Binder variants against an SXP/RAL-2 family protein

The target was the SXP/RAL-2 family protein Ani s 5-like cation-binding domain-containing protein from Caenorhabditis.

Target sequence: MIRNITIASLVLCAFVSTQRAPSTEVIDKILGSAETKTIEQINKEIDRLVEKLDDKTRQEHKAWKLKVEKDERERKSRIFKVLPKLSTRTQQKLIRIVMTQQNQTLSVGEKERILRHISTSMDNNTKVELARFLTDKDLFSLIY

Starting binder sequence: SFIEELKEILDNAFENGLSKEDIFKVMEEVHFMGFDHLLEVQENGEKTDEELDELMEKYLELMKKAQEKLNS

Predicted structure:
Amino acid sequence: MIRNITIASLVLCAFVSTQRAPSTEVIDKILGSAETKTIEQINKEIDRLVEKLDDKTRQEHKAWKLKVEKDERERKSRIFKVLPKLSTRTQQKLIRIVMTQQNQTLSVGEKERILRHISTSMDNNTKVELARFLTDKDLFSLIY
Amino acid sequence: SFIEELKEILDNAFENGLSKEDIFKVMEEVHFMGFDHLLEVQENGEKTDEELDELMEKYLELMKKAQEKLNS
């Protein structure tokens, strides 16, 4: 569920400011095989499409990528501040989740499988600790 | 090793008499370095999940000891 929303959001964000709607064939090509592609591959495909558009659209895409990078850096900073408050077991799960989310060499399908496994392997104490100190938005996309 | 490199950075910060605020900034940078290294090792596929967990445990223990030293 959340994997499909994330992929659709990535594609829509890349084209949200474009005056040119991508063809149904292009959308189907990107989304139809997205589960077997890495995030790096999907980003390259989007970059290739955006490069063919006008300069304003390319600049907005670049700004969006910088915002994504900034948001990821801010999340790491929040994790650093929270880690001392967590039990060792919870620390390990949290770092594994964030590493998996940021791993650009995993396919979307592999990422979903790994995150689902981590989620189902967490005991109740780990879930309670993470819910106490972190927002749901930042870390638990596959749990919800 | 990577863990020894991180430890050297932290030890030098404490040895050079940096303020608590500056040592905390060094610890934040070491934390980012440790995370980025763990991610790189995972992406390269050179280590099993168990080996990666062992590396993560060493990294977390290092940061815990540094925090305790900062608080002392």

All structures and binding outcomes here were predicted by computation, and none was measured.

Step 1. Against the starting binder, our first reference, Gln42Asn was predicted to bind worse. Gln42, on the binder's second helix, had rested on target Met99 and hydrogen-bonded to target Asn103. Asparagine kept the packing but lost the bond, presumably because its amide sat one methylene short. Binder Glu28 also lost its hydrogen bond to target Ser77.

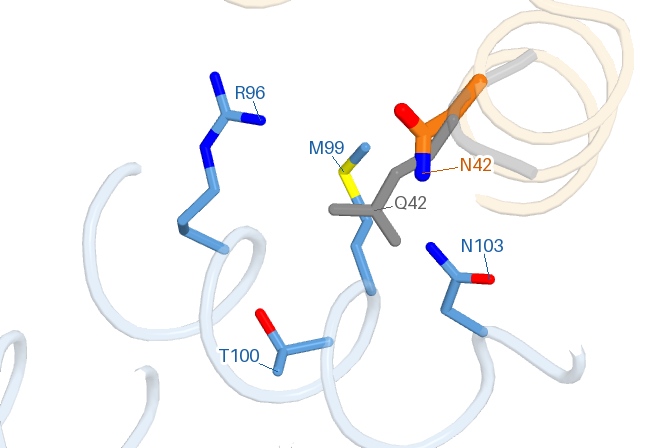
Gln42Asn, with the old side chain in gray, the new one in orange, and target Arg96, Met99, Thr100 and Asn103 in blue. Here and below, any dashes link polar atoms that lie close in one sampled model; the text goes by what most predictions agree on, which may be fewer bonds.

Step 2. The likely effect of Glu28Asp with Leu39Tyr was much weaker predicted binding. On helix 2, Glu28 had engaged target Ser77 and Phe80, while Leu39 lay against target Met99, Gln102 and Asn103. The variant could not be placed reliably, so the shorter acid, the bulkier ring or both could have been responsible.

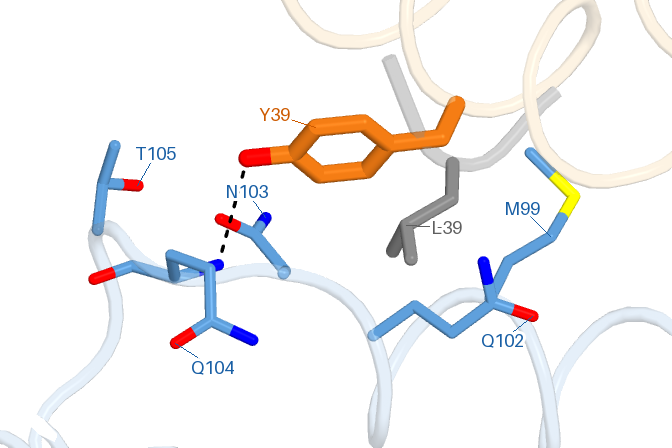
Leu39Tyr beside target Met99, Gln102 and Asn103.

Step 3. Per the model, Leu60Thr probably lowered affinity sharply. Leu60, on the binder's third helix, had leaned on target Gln91 and Ile95, and with threonine no dependable complex emerged. A short, beta-branched residue may have suited both that patch and the helix poorly.

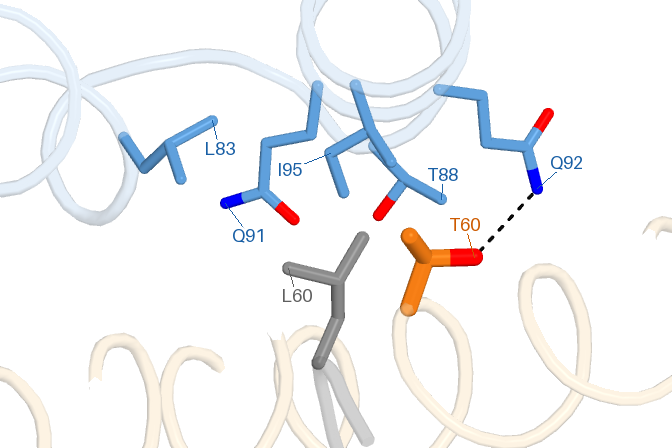
Leu60Thr near target Gln91, Gln92 and Ile95.

Step 4. With Glu43Gln, the binder was predicted to bind more strongly, and it became the reference. Both side chains sat against target Asn103 and Thr105, in a loop facing binder helix 2. Glutamine actually gave up a hydrogen bond to the backbone of target Gln104, and binder Leu60 left target Ile95. Removing a charge beside the loop may have helped, but the contacts did not explain the gain.

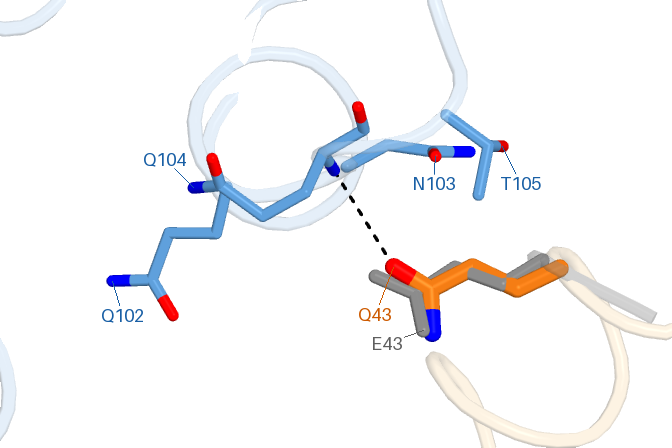
Glu43Gln beside target Asn103, Gln104 and Thr105.

Step 5. Relative to the new reference, Leu38Ser came out far worse in the prediction. Leu38 had reached from helix 2 to target Met99, and the serine variant found no convincing placement. A small hydroxyl group was probably a poor substitute for leucine's hydrophobic surface against methionine.

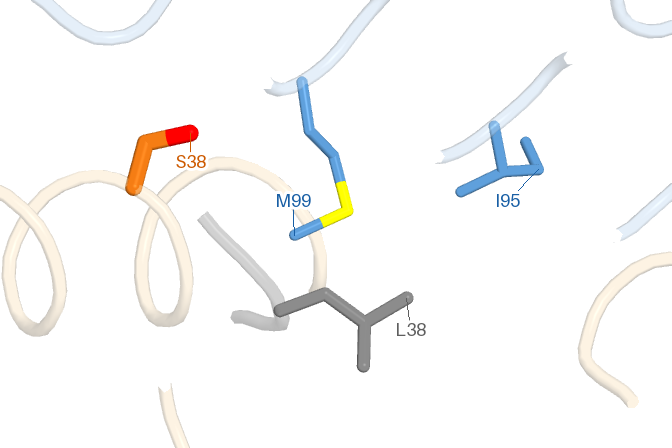
Leu38Ser, overlaid on the earlier design's pose, with target Ile95 and Met99.

Step 6. The expected effect of Phe35Leu with Gln67Tyr was stronger binding, and both swaps were carried forward. On helix 2, Phe35 had touched target Lys76, Phe80, Val98, Met99 and Gln102, whereas leucine settled on target Ile95 and Val98. On helix 3, Tyr67 met target Pro84, as glutamine had. Binder Phe24 and Met27 gained contact with target Phe80, while binder Phe32 lost it. The smaller leucine may have let the helix reseat, and aromatic rings stack well on proline, but neither swap was tested alone.

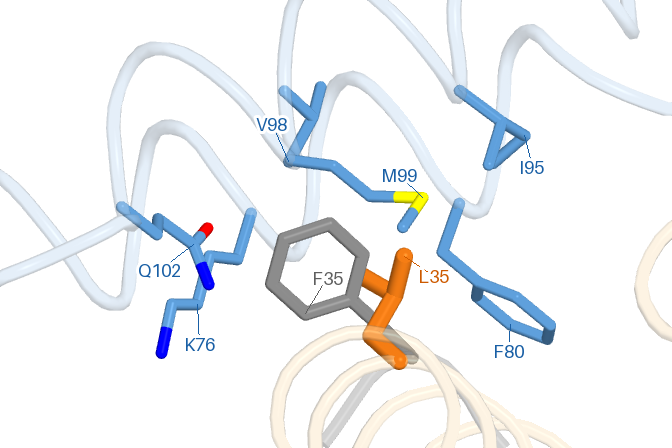
Phe35Leu among target Lys76, Phe80, Ile95, Val98 and Met99.

Step 7. According to the model, Glu28Met with Glu29Leu probably cut affinity greatly. Met28 stayed against target Phe80 but lost the hydrogen bond and packing that glutamate had made with target Ser77. Its helix 2 neighbour at position 29 made no lasting target contact before or after. Letting go of the serine may have contributed, as may the removal of two acidic groups.

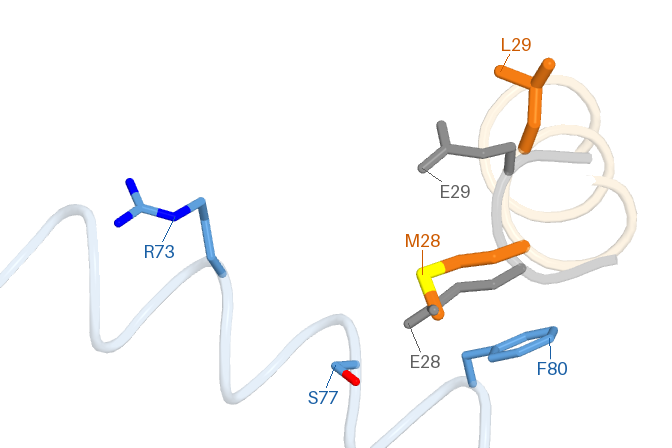
Glu28Met and Glu29Leu with target Arg73, Ser77 and Phe80.

Step 8. Carrying Leu38Val and Leu39Asn, the binder was computed to bind far more weakly than the reference. Both leucines had covered target Met99, and the variant had no trustworthy bound arrangement. Shortening one and making the other polar plausibly stripped the methionine of its hydrophobic cover.

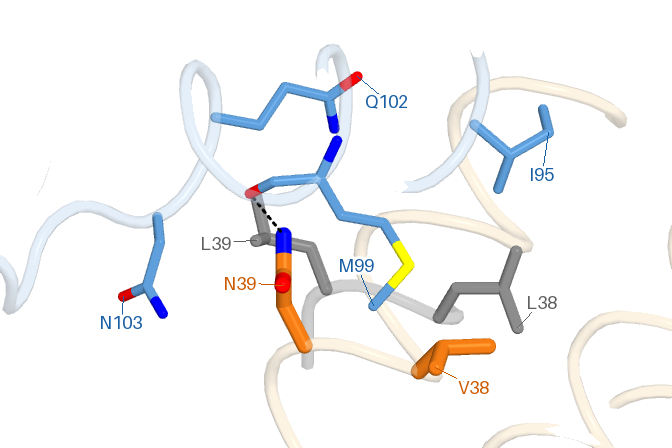
Leu38Val and Leu39Asn near target Ile95, Met99, Gln102 and Asn103.

Step 9. Set against the reference, Leu38Phe with Asp53Pro was predicted to be much worse. Leu38 had contacted target Met99, and Asp53 had formed a salt bridge with target Arg96. No reliable complex remained to inspect. Proline removed the charge and could have distorted helix 3, though crowding by the phenyl ring was also possible.

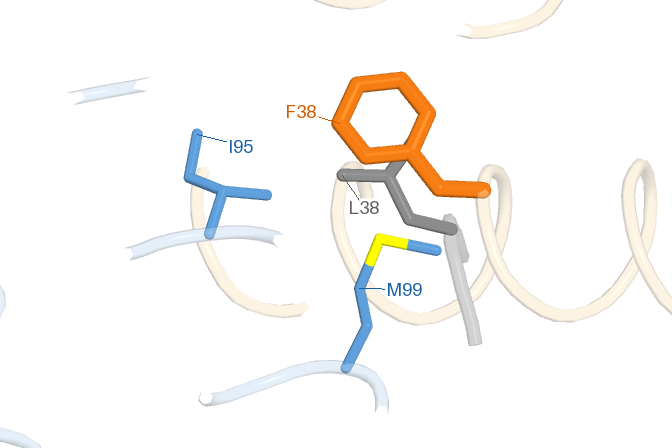
Leu38Phe beside target Ile95 and Met99.

Step 10. The likely result of Met56Tyr was a large drop in modelled binding. Met56, on helix 3, had fitted against target Gln92 and Ile95, and tyrosine left the binder's position uncertain. A rigid phenol was probably too bulky for a space that had held a flexible aliphatic chain.

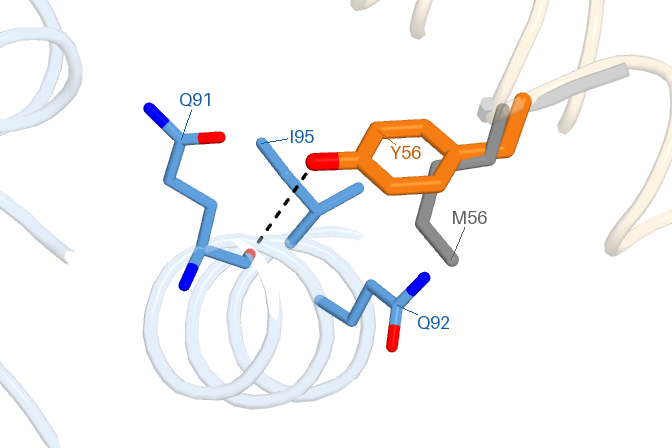
Met56Tyr with target Gln91, Gln92 and Ile95.

Step 11. In the model, Met27Tyr with Leu60Asn probably lowered affinity. Tyr27, on helix 2, kept methionine's contact with target Phe80 and added a hydrogen bond to its backbone. Asn60 held target Gln91 but let go of target Gln92. Elsewhere, binder Phe24 came off target Phe80 and binder Leu39 off target Met99, losses that the new contacts apparently did not repay.

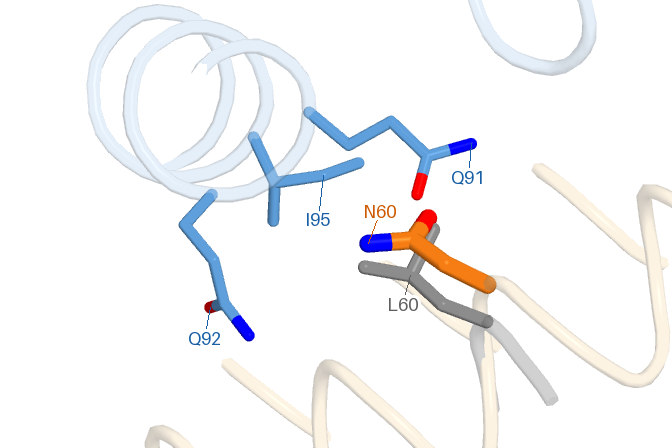
Leu60Asn beside target Gln91, Gln92 and Ile95.

Step 12. A binder with Glu28Arg and Glu57Ile was expected to bind far more weakly than the reference. Arg28 still touched target Phe80 but no longer engaged target Ser77. On helix 3, Glu57 had hydrogen-bonded to target Gln92, which isoleucine only grazed. Each helix thus lost a polar attachment, and their costs could not be separated.

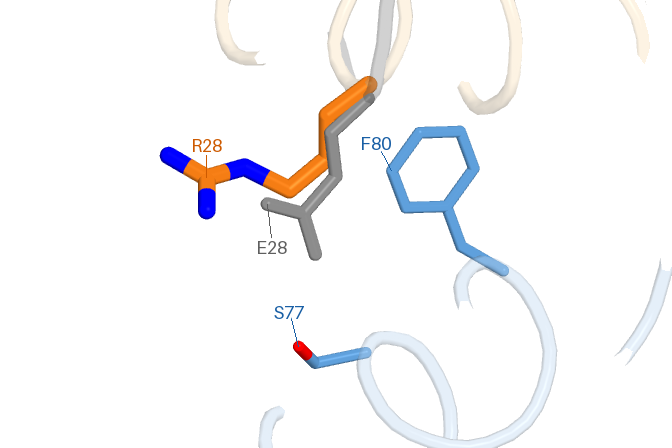
Glu28Arg beside target Ser77 and Phe80.

Step 13. Compared with the reference, Glu29Asp with Leu60Val was computed to be far worse. Glu29 had had no consistent partner, while Leu60 had lain along target Gln91 and Gln92. The variant's binding mode was unresolved. Valine is beta-branched like the threonine of step 3, which cast suspicion on position 60 without isolating it.

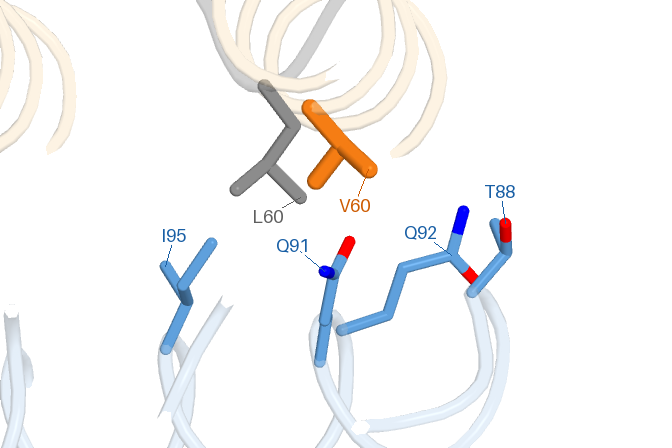
Leu60Val near target Thr88, Gln91, Gln92 and Ile95.

Step 14. The predicted effect of Gln42Met with Leu60Tyr was much weaker binding. Gln42 had touched target Met99, and Leu60 target Gln91 and Gln92. The model could not settle on a complex, leaving open whether the lost amide or the large ring mattered more.

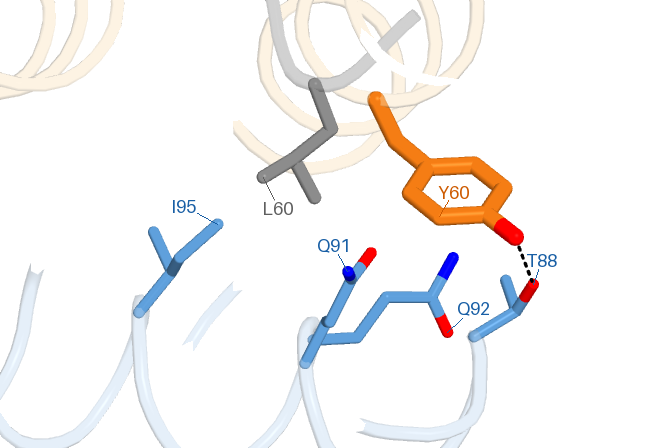
Leu60Tyr with target Thr88, Gln91, Gln92 and Ile95.

Step 15. Per the model, Met56Leu probably left affinity about the same, and the reference stood. Leucine met target Gln92 and Ile95 just as methionine had, although binder Glu28 lost its packing on target Ser77. Taken with step 10, this suggested a site suited to medium-sized aliphatic residues.

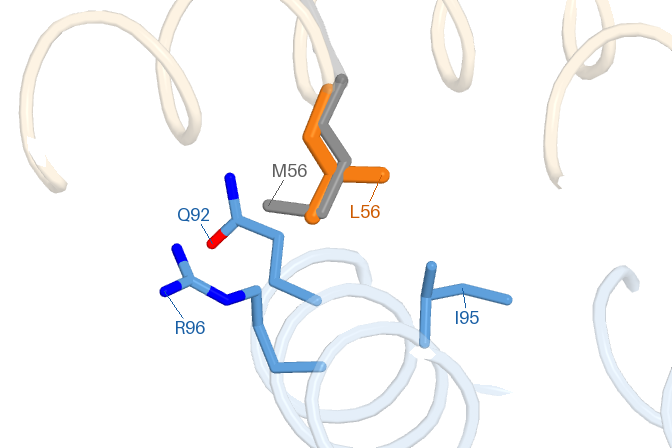
Met56Leu beside target Gln92, Ile95 and Arg96.

Step 16. With Met27Tyr alone, the binder was predicted to bind more weakly than the reference. Tyrosine traded methionine's packing on target Phe80 for a hydrogen bond to its backbone, and binder Phe24 and Glu28 also lost contact with that residue. The bond seemed worth less than the packing it displaced. This swap could therefore have accounted for the setback in step 11.

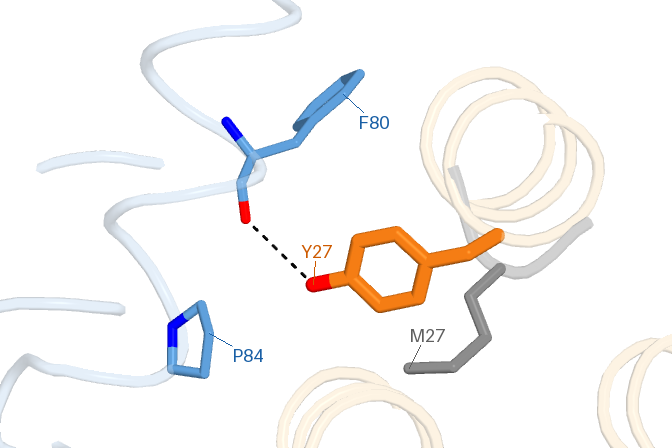
Met27Tyr near target Phe80 and Pro84.

Step 17. Against the reference, Glu28Phe with His31Leu was predicted to be roughly equivalent, and neither was kept. Phe28 gave up the hydrogen bond to target Ser77 but spread across target Lys76, Ser77 and Phe80. One turn along helix 2, Leu31 kept histidine's contact with target Phe80 and added target Leu83. The bond was evidently dispensable here, perhaps because extra nonpolar packing compensated.

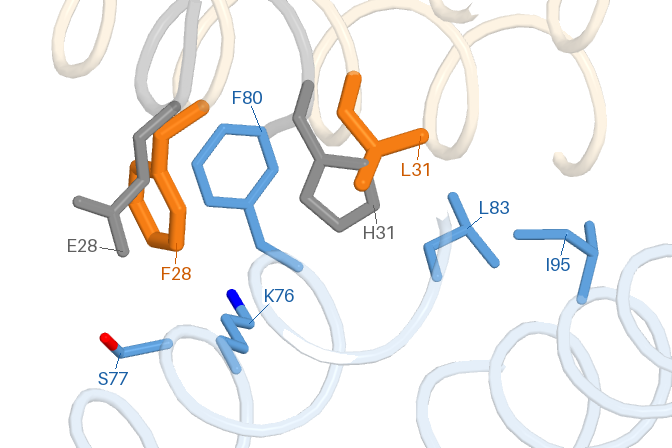
Glu28Phe and His31Leu among target Lys76, Ser77, Phe80 and Leu83.

Step 18. The expected effect of Glu28Arg with Leu52Phe was far weaker binding. Glu28 had engaged target Ser77 and Phe80, and Leu52, on helix 3, had lain against target Arg96. The variant yielded no credible placement. Both designs containing Arg28 had now fared badly, possibly through repulsion from target Arg73 and Lys76, but each carried a second swap.

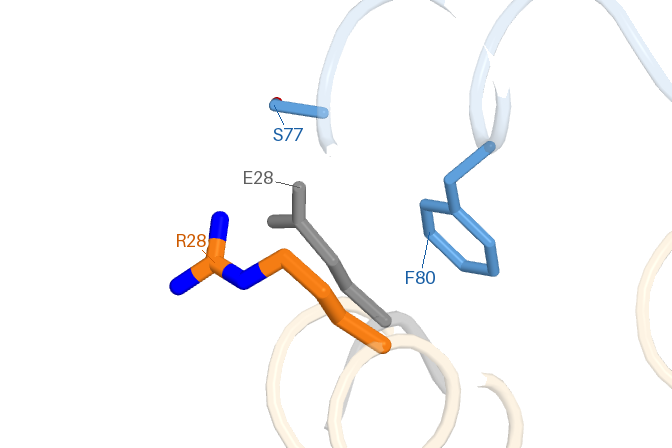
Glu28Arg with target Ser77 and Phe80.

Step 19. According to the model, His31Phe with Met56Leu probably raised affinity, and this design became the reference. Where histidine had touched only target Phe80, Phe31 also reached target Leu83 and Ile95. Leu56 kept target Gln92 and Ile95 and added target Arg96, while binder Gln43 shifted its hydrogen bond from target Asn103 to the backbone of Gln104. Since Met56Leu alone had been neutral, the gain most plausibly came from the phenyl ring filling a hydrophobic patch.

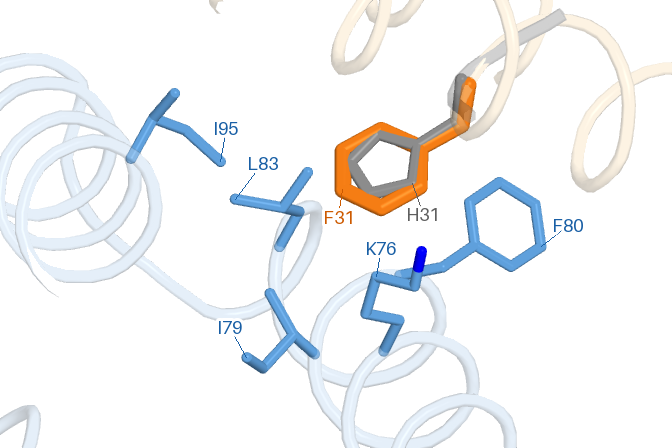
His31Phe among target Ile79, Phe80, Leu83 and Ile95.

The best design overall was that of step 19, combining His31Phe, Phe35Leu, Glu43Gln, Met56Leu and Gln67Tyr. It was predicted to bind far better than the start, with a confidently modelled interface.

Final binder sequence: SFIEELKEILDNAFENGLSKEDIFKVMEEVFFMGLDHLLEVQQNGEKTDEELDELLEKYLELMKKAYEKLNS

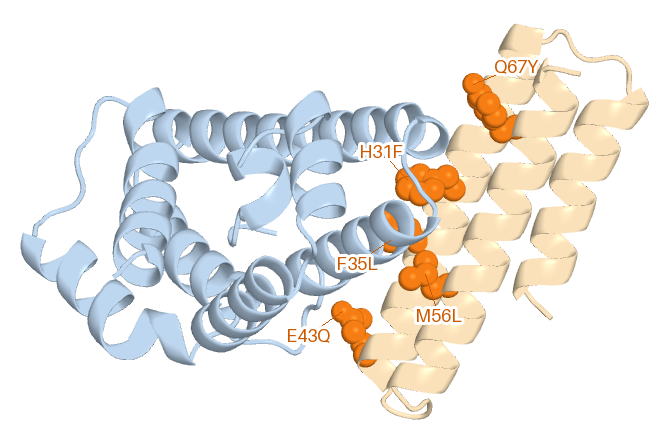
The whole final complex, with the target in pale blue, the binder in pale orange and the side chains that differ from the start as orange spheres.

The predictions favored a binder whose second and third helices covered target Phe80, Leu83, Ile95, Val98 and Met99 with well-fitted hydrophobic side chains. Around target Phe80, that meant phenylalanine at binder position 31, supported by Phe24 and Met27. Further along the binder, it meant leucines at 35, 38, 39, 52 and 60, with leucine or methionine at 56. Binder Tyr67 lay against target Pro84, although its benefit was never separated from that of Leu35.

Around this core, the favored design kept polar partners. Glutamines at binder positions 42 and 43 reached the target loop from Asn103 to Thr105, and binder Asp53, Glu57 and Glu28 paired with target Arg96, Gln92 and Ser77, respectively. Single swaps in the binder argued against tyrosine at 27 or 56, serine at 38, asparagine at 42 and threonine at 60. Paired swaps argued, less directly, against arginine at 28, proline at 53 and valine or tyrosine at 60. Across the series, side chains of fitting size and shape appeared to matter more to predicted binding than an added hydrogen bond.